Designing a nanobody against a DUF952 domain-containing protein

One helical glutamate on the target, a DUF952 domain-containing protein from the Terrabacteria group, meets all three binding loops (CDRs) of our starting nanobody. Every structure and binding outcome here is computed, and none is measured.

Target: MKLTRTIFHITTRREWERALGQREYRAQSLEREGFIHCSTPSQILAVAEAFFSGHRGLVLLCIDPARLTSPLFYEGPEDYSYGYFPHVYGPVNLEAVSAVLPFDPGPDGRFHLPEGVPK

Starting nanobody: QVQLVETGGGLVQTGGSLRLSCKASGRTSIIAVMGWFRQAPGKERDFVAKINWPRGITTYADSVKGRFTISRDNASNMVYLLMNNLKPEDTAVYYCAAYISSPLAIDVGNDPDYWGQGTQVTVSS

Computed backbone of the complex, before any changes:
């Protein structure tokens, strides 16, 4: 039985390259909010359209939750109308990142799941 | 669209205790973190404590660890700062602050997004 599905985090190529040098990935939200924002497969395109429209140089981190060393909780805003989102309460260890894929909008100006997303 | 109102400041003797309260109102569903800062006369505004909304994870400035306790009540949108063993150097205007949730955490910095008007705490010798 499959235990977990891939979760996603949108960041910039620059931030990912910094993580390689530091041997872990840390988002600014970790300092501000105490966790790193992630999305499930059903949530990721809506998040991209809502918060990342107009941004370029983006990459999609594909994260295997079973390999995370930081705690993972599924949480939402008080109204819960969009379900619970995966929040990683600590840095993302690089071993948990199963793929890093380009994630800029396509020619149609919209986001699409890239080729190579782990199943 | 978020308003923060502090209460509970006042005059207290060295070694005493105070409890500050902050009520958030307006679009509170976007709040990810609430906290406290303070500004002493002639000094910059300094971080005191913060608490994240989903899990209650706390962070304290070194100068207040072990003496101050931050807590929250999600249902009432309240955050509290219990200040024990107060010292004259704790004298300041204390500001409630809020950080909104930001999945795009590029160039947002570490400054809070909303501030209260402040409440004076004076610790006499």
């Amino acid at each position: 039985m499959k235990l977990t599905r891939t979760i996603f985090h949108i960041t910039t190529r620059r931030e990912w390259e910094r993580a390689l040098g530091q041997r872990e990935y840390r988002a600014q939200s970790l300092e501000r909010e105490g966790f790193i924002h992630c999305s499930t497969p059903s949530q990721i395109l809506a998040v991209a359209e809502a918060f990342f429209s107009g941004h370029r140089g983006l990459v999609l981190l594909c994260i295997d939750p079973a390999r995370l060393t930081s705690p993972l909780f599924y949480e939402g805003p008080e109204d819960y109308s969009y379900g619970y989102f995966p929040h990683v309460y600590g840095p993302v260890n690089l071993e948990a990142v199963s793929a890093v894929l380009p994630f800029d909008p396509g020619p149609d100006g919209r986001f699409h799941l890239p080729e190579g997303v782990p199943k | 669209q978020v308003q923060l109102v502090e209460t509970g400041g006042g005059l207290v003797q060295t070694g005493g205790s105070l409890r500050l309260s902050c009520k958030a109102s307006g679009r509170t569903s976007i709040i990810a973190v609430m906290g406290w800062f303070r500004q002493a006369p002639g000094k910059e505004r300094d971080f005191v404590a913060k608490i994240n909304w989903p899990r209650g994870i706390t962070t304290y400035a070194d100068s207040v660890k072990g003496r101050f306790t931050i807590s929250r009540d999600n249902a009432s949108n309240m955050v509290y700062l219990l200040m024990n063993n107060l010292k004259p150097e704790d004298t300041a205007v204390y500001y409630c602050a809020a950080y909104i949730s930001s999945p795009l955490a590029i160039d947002v910095g570490n400054d809070p997004d909303y501030w209260g008007q402040g409440t004076q705490v004076t610790v006499s010798s």

Numbering runs sequentially along each chain, so that glutamate is the target's Glu33. Substitutions are always in the binder, and each trial is built on and compared with the best design so far.

Problem: Can we make Tyr99→Asn/Ser101→Asp/Pro103→Asp/Asn110→Tyr without losing binding?

Solution: No, predicted binding drops sharply, and no reliable complex emerges. Of these CDR3 residues, only Pro103 makes firm contact, against the target's His37 and Phe51. Added acids may suit this aromatic and acidic neighborhood poorly, but no substitution can be singled out.

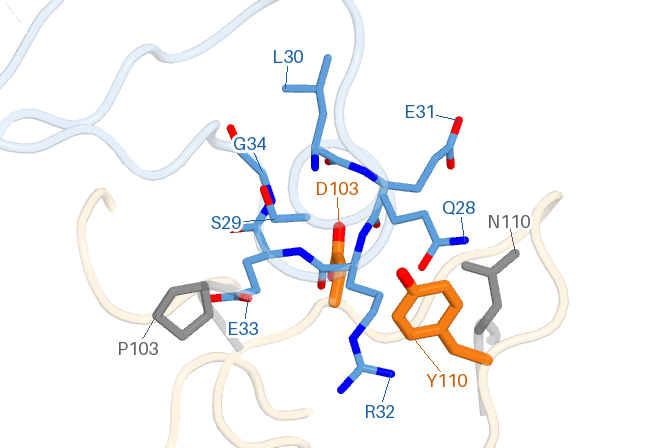
Pro103→Asp/Asn110→Tyr overlaid on the earlier pose near target Gln28 through Gly34, with old side chains gray, new ones orange and target residues blue. Only one of the repeated predictions is pictured each time, with dashes for its possible hydrogen bonds; the text follows the consensus of the predictions, so the two can differ.

Problem: Does Pro54→Lys/Ala105→Met compromise binding?

Solution: No, predicted binding is intact. In CDR2, Lys54 gives up proline's contact with target Phe35 but hydrogen-bonds to the backbone of target Gly76, while neighboring Arg55 stops packing against target Glu75. Met105 settles against the target's Gln28 and Ser29, which alanine only grazes. Gains and losses seem to cancel, and we keep the starting design.

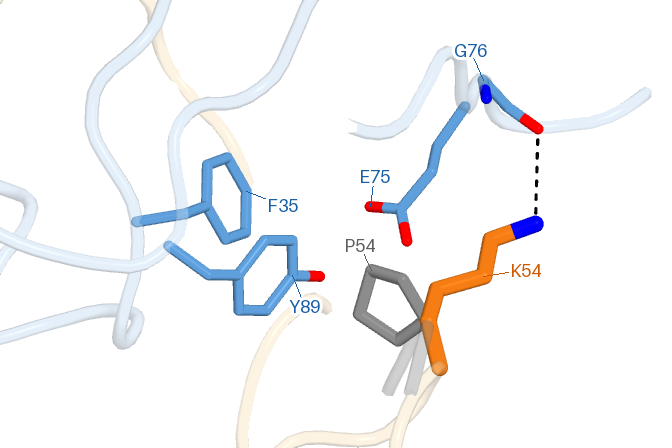
Pro54→Lys beside target Phe35, Glu75, Gly76 and Tyr89.

Problem: Is Asp107→Ala harmful or helpful to the complex?

Solution: Neither; it is predicted to be roughly neutral. This CDR3 position loses its backbone hydrogen bond to target Gln28, and binder Leu104 slips off target His55. Both contacts appear dispensable here, but nothing is gained, so Asp107 stays.

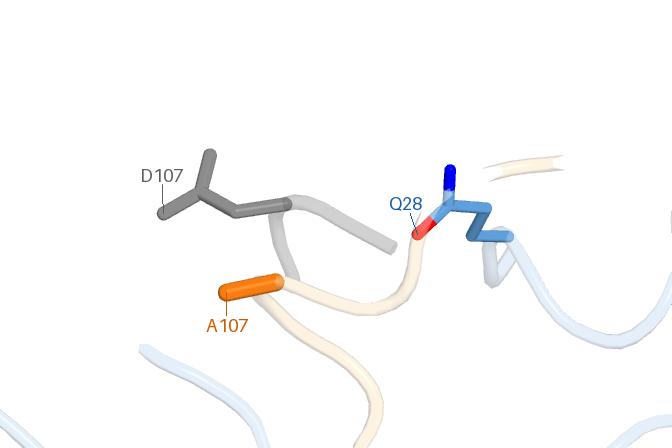
Asp107→Ala beside target Gln28.

Problem: Does Val33→Phe undermine what the best design so far does well?

Solution: Yes, severely, according to the prediction. The binder's Val33, in CDR1, rests against the target's Glu33, and with phenylalanine there is no convincing docked structure. The ring is probably too bulky for that space.

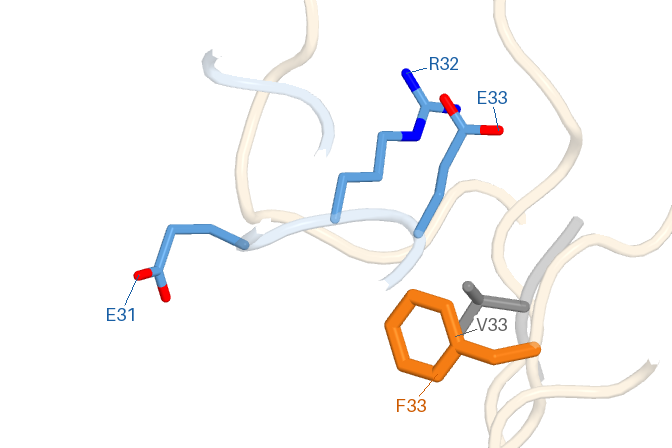
Val33→Phe beside target Glu31, Arg32 and Glu33.

Problem: What binding outcome should we expect from Asn52→Asp?

Solution: Likely much impaired, with no trustworthy pose. Asn52 in CDR2 hydrogen-bonds to the target's Glu33 backbone and Tyr89. Aspartate has nearly the same shape, but cannot donate a hydrogen bond from its side chain and brings negative charge near a glutamate. Either could explain the loss.

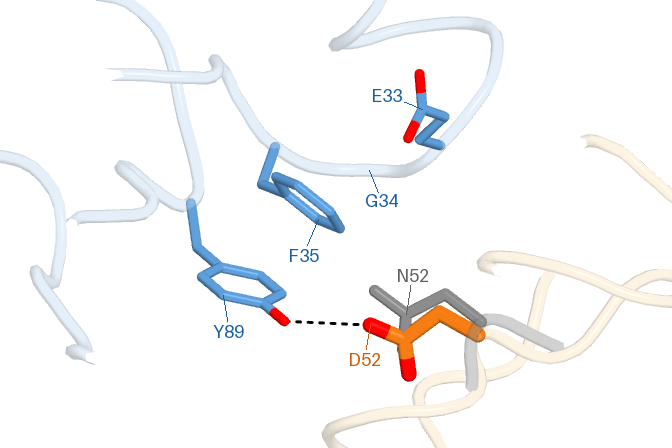
Asn52→Asp beside target Glu33, Gly34, Phe35 and Tyr89.

Problem: Would Ala105→His/Asp107→His make the binder better?

Solution: Probably not; predicted binding looks unchanged. His105 brushes the target's His9 to Thr11 strand and the region from Tyr25 to Ser29, but grips nothing. His107 loses the backbone bond to target Gln28. Proximity alone seems to earn little, and neither histidine is kept.

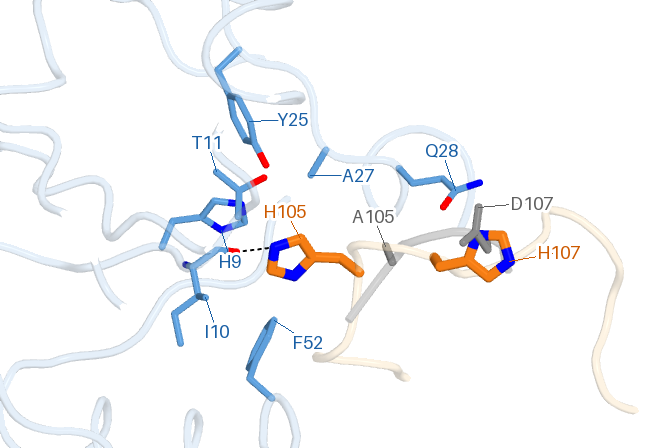
Ala105→His/Asp107→His near target His9, Ile10, Thr11, Tyr25, Ala27 and Gln28.

Problem: Can we make Ser102→Arg without losing binding?

Solution: Yes, predicted binding improves. This CDR3 position keeps its backbone hydrogen bond to target Glu33, and binder Gly109 gains one to target Gln28. The arginine lies near the target's like-charged Arg32, so its own contacts do not explain the gain; it may help seat the loop. We carry Arg102 forward.

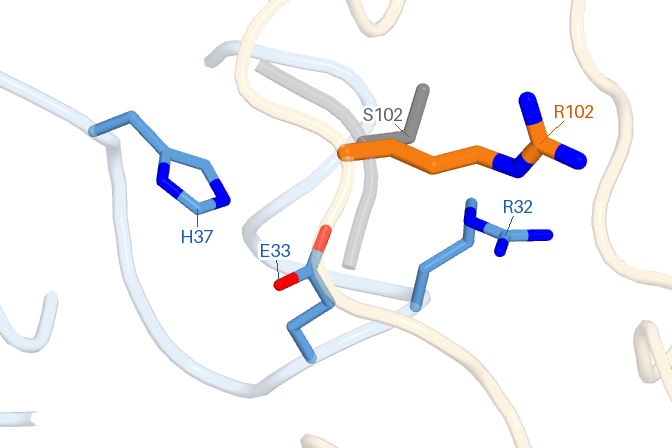
Ser102→Arg beside target Arg32, Glu33 and His37.

Problem: Does Val108→Leu compromise binding?

Solution: No, binding is expected to hold. Like valine, leucine at this CDR3 position lies against target Arg32 and bonds through its backbone to target Gln28. The binder's Gly109 and Asn110 lose hydrogen bonds to target Gln28 and Glu31, respectively, at little apparent cost. Val108 stays for now.

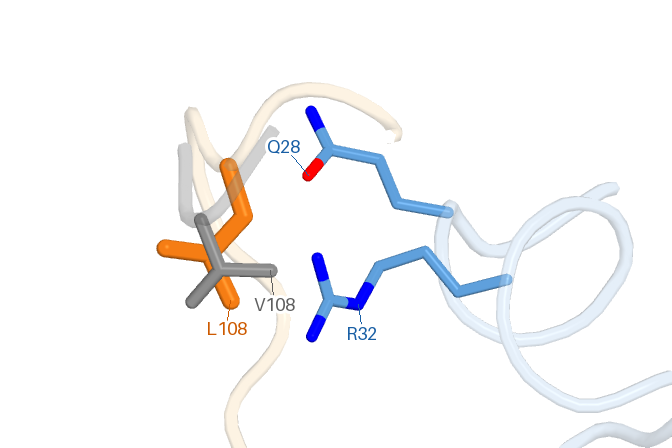
Val108→Leu beside target Gln28 and Arg32.

Problem: Is Arg55→Lys/Asp107→Ser harmful or helpful?

Solution: Harmful, the prediction says. Lys55 preserves the salt bridge to target Glu75 and the contact with target Phe73 and Tyr89, but no longer packs against the glutamate. Ser107 and nearby Ala105 loosen their hold on target Gln28. Since position 107 tolerated earlier changes, the loss of arginine's broad, flat tip is the likelier cause, though it is not isolated.

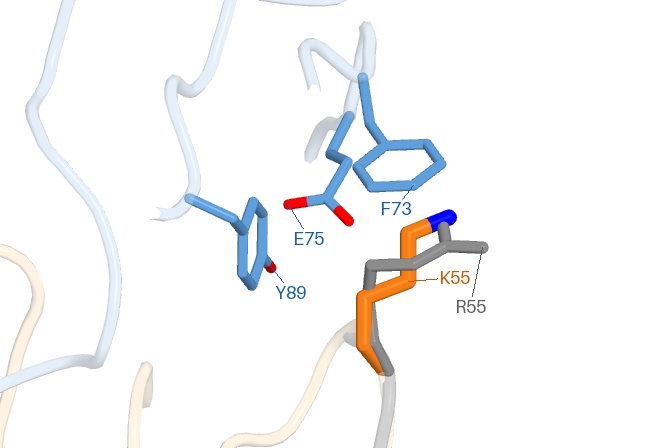
Arg55→Lys beside target Phe73, Glu75 and Tyr89.

Problem: Does Arg55→Thr/Arg102→Lys undermine the best design so far?

Solution: Yes, heavily; the prediction finds no dependable binding arrangement. Threonine is short and uncharged, so it cannot reproduce Arg55's salt bridge to target Glu75. Lys102 keeps its charge but alters a side chain that has just helped, so the blame may be shared.

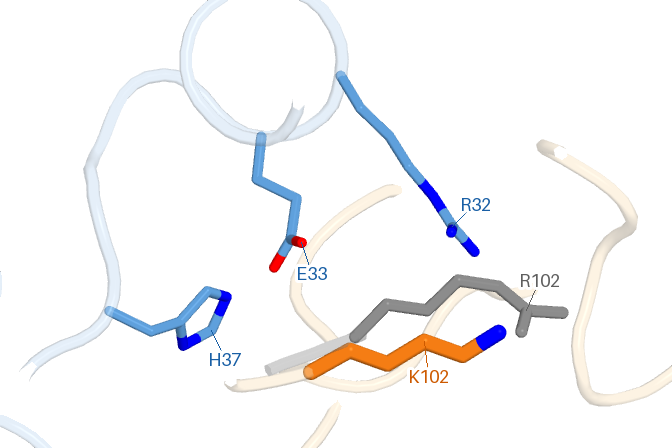
Arg102→Lys beside target Arg32, Glu33 and His37.

Problem: What should we expect from Arg27→Met/Leu104→Tyr?

Solution: Likely comparable binding. Position 27 in CDR1 has no lasting target contact with either residue. In CDR3, Leu104 touches the target's Phe52 and His55, whereas tyrosine leaves His55, reaches His9, Ile10, His37, Val47 and Phe51, and hydrogen-bonds to the His37 backbone. These richer contacts bring no predicted advantage, for reasons they do not reveal, and the pair is dropped.

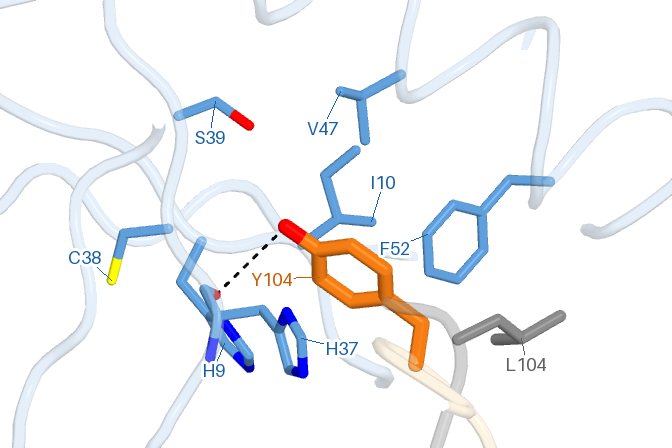
Leu104→Tyr among target His9, Ile10, His37, Val47 and Phe52.

Problem: Would Pro103→Phe/Ala105→Gln make the binder better?

Solution: Probably, yes; predicted binding rises. Phe103 extends proline's contact with target His37 and Phe51 to Val47, Phe52 and Phe85, a largely aromatic pocket well suited to a ring. Gln105 adds a hydrogen bond to the target's Ser29 backbone, although binder Asp107 loses its bond to target Gln28. Either substitution may contribute, and both go forward.

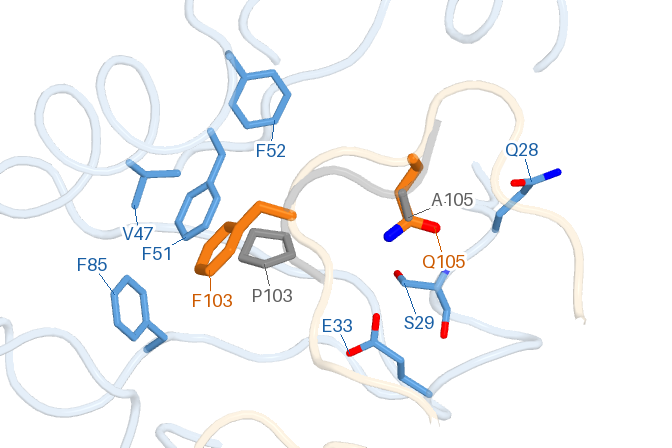
Pro103→Phe/Ala105→Gln near target Gln28, Ser29, Val47, Phe51, Phe52 and Phe85.

Problem: Can we make Arg27→Lys/Phe103→Trp/Asp111→Glu/Asp113→Val without losing binding?

Solution: No, binding likely drops. Trp103 touches the same pocket residues as phenylalanine, and position 27 stays out of contact. Further along CDR3, Glu111 loses a backbone hydrogen bond to target Arg32, and Val113 cannot keep the salt bridge to it. Releasing that arginine is a plausible cause.

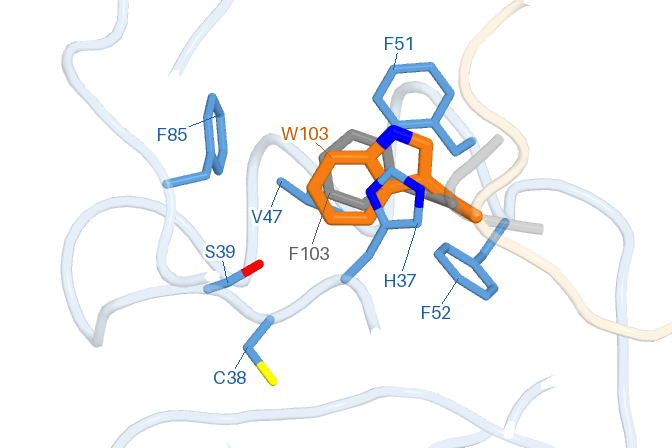
Phe103→Trp among target His37, Val47, Phe51, Phe52 and Phe85.

Problem: Does Arg102→Ser/Phe103→Arg/Gln105→Ala/Val108→Leu compromise binding?

Solution: Yes, predicted binding is badly compromised. Ser102 hydrogen-bonds to target Glu33 but loses the backbone bond that Arg102 now makes to target His37. Arg103 bonds to that histidine, yet leaves target Val47 and Phe52 and finds no acidic partner. Ala105 and Leu108 both let go of target Gln28. The loop seems to lose several supports at once.

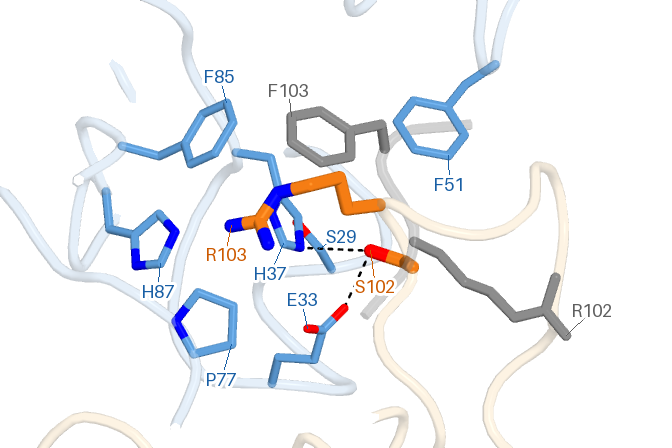
Phe103→Arg/Arg102→Ser near target Glu33, His37, Phe51 and Phe85.

Problem: Is Ala32→Ser/Ser101→His/Phe103→Arg/Val108→Leu harmful or helpful?

Solution: Helpful, by prediction. Ser32 in CDR1 adds a hydrogen bond to target Glu33. His101 packs against the target's His37 and Glu78, making firmer contact than serine did. Arg103 leaves target Val47 and Phe85 but lies along His37, Phe51 and Phe52 and forms a salt bridge with Glu78. Leu108 keeps the backbone bond to target Gln28 while leaving Arg32. Arg103 and Leu108 also appear in the previous trial, so context evidently matters: here the charge is paired, and Arg102 and Gln105 remain. All four substitutions go forward together.

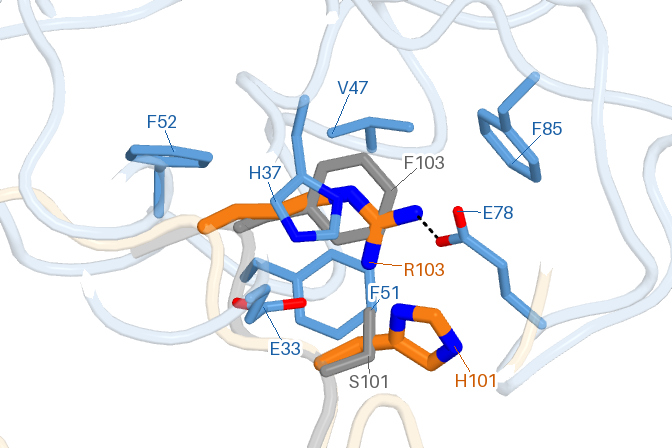
Phe103→Arg/Ser101→His near target Glu33, His37, Phe51, Phe52 and Glu78.

Problem: Does Arg27→Lys/Asn52→Asp undermine the best design so far?

Solution: Yes, greatly; no credible complex is predicted. Arg27 now forms a salt bridge with target Asp79, which lysine might weaken. The stronger suspect is Asp52, which on its own already disrupted the predicted complex, probably by disturbing the bonds to target Glu33 and Tyr89.

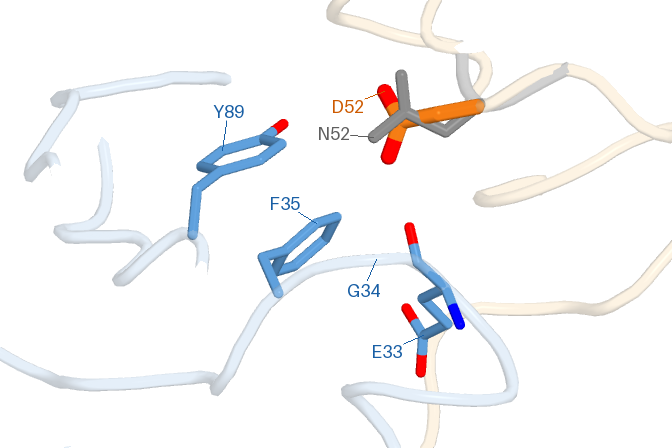
Asn52→Asp overlaid on the earlier pose beside target Glu33, Gly34, Phe35 and Tyr89.

Problem: What should we expect from Asn52→Ser/Arg103→Lys?

Solution: Likely far weaker binding, again without a reliable pose. Serine may be too short to link the target's Glu33 backbone and Tyr89. Lysine could still pair with target Glu78, but lacks arginine's flat face for the aromatic pocket. We cannot separate the two effects.

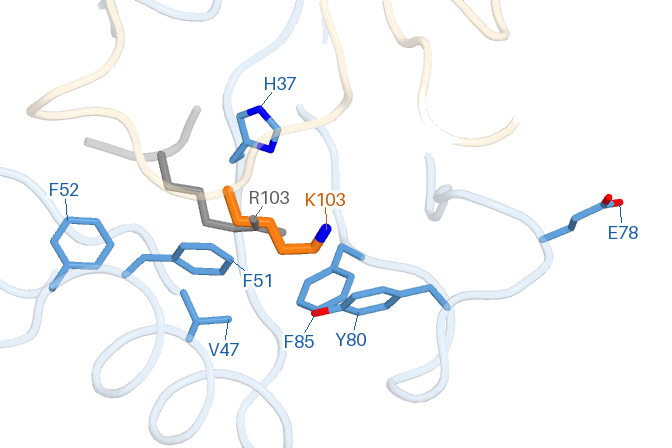
Arg103→Lys near target His37, Phe51, Phe52 and Glu78.

The best design overall carries Ala32→Ser/Ser101→His/Ser102→Arg/Pro103→Arg/Ala105→Gln/Val108→Leu. It has a confidently modelled interface and is predicted to bind far better than the start.

Final nanobody: QVQLVETGGGLVQTGGSLRLSCKASGRTSIISVMGWFRQAPGKERDFVAKINWPRGITTYADSVKGRFTISRDNASNMVYLLMNNLKPEDTAVYYCAAYIHRRLQIDLGNDPDYWGQGTQVTVSS

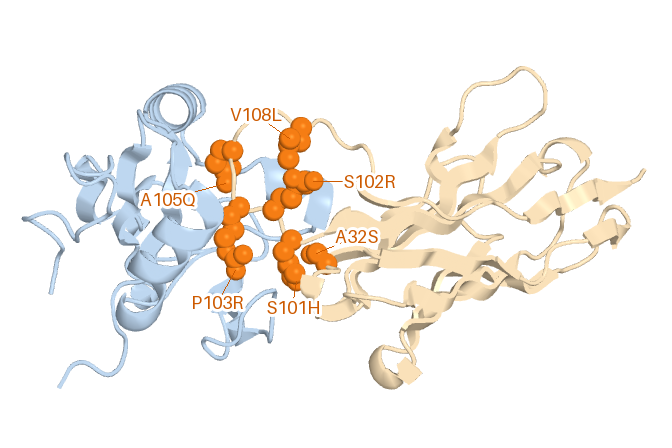
The whole final complex, with the target pale blue, the binder pale orange and side chains that differ from the start as orange spheres.

What, then, does this target want? Around its Glu33, the predictions favor compact binder residues at 32 and 33, asparagine at 52 and arginine at 102. They favor arginine at 55, against the target's Phe73, Glu75 and Tyr89, and aspartates at 111 and 113 to hold its Arg32. The pocket at target His37, Phe51 and Phe52 suits a large, flat side chain at binder position 103: phenylalanine, or arginine when it can reach target Glu78, as it does alongside His101. Glutamine at 105 offers a hydrogen bond to the target's backbone, while positions 54, 104, 107 and 108 look more forgiving.

The predictions argue against a bulky ring at binder position 33 and aspartate at 52. Less certainly, since these changes came in groups, they also disfavor acids at 101 and 103, shorter side chains at 52 and 55, and giving up the hold on target Arg32.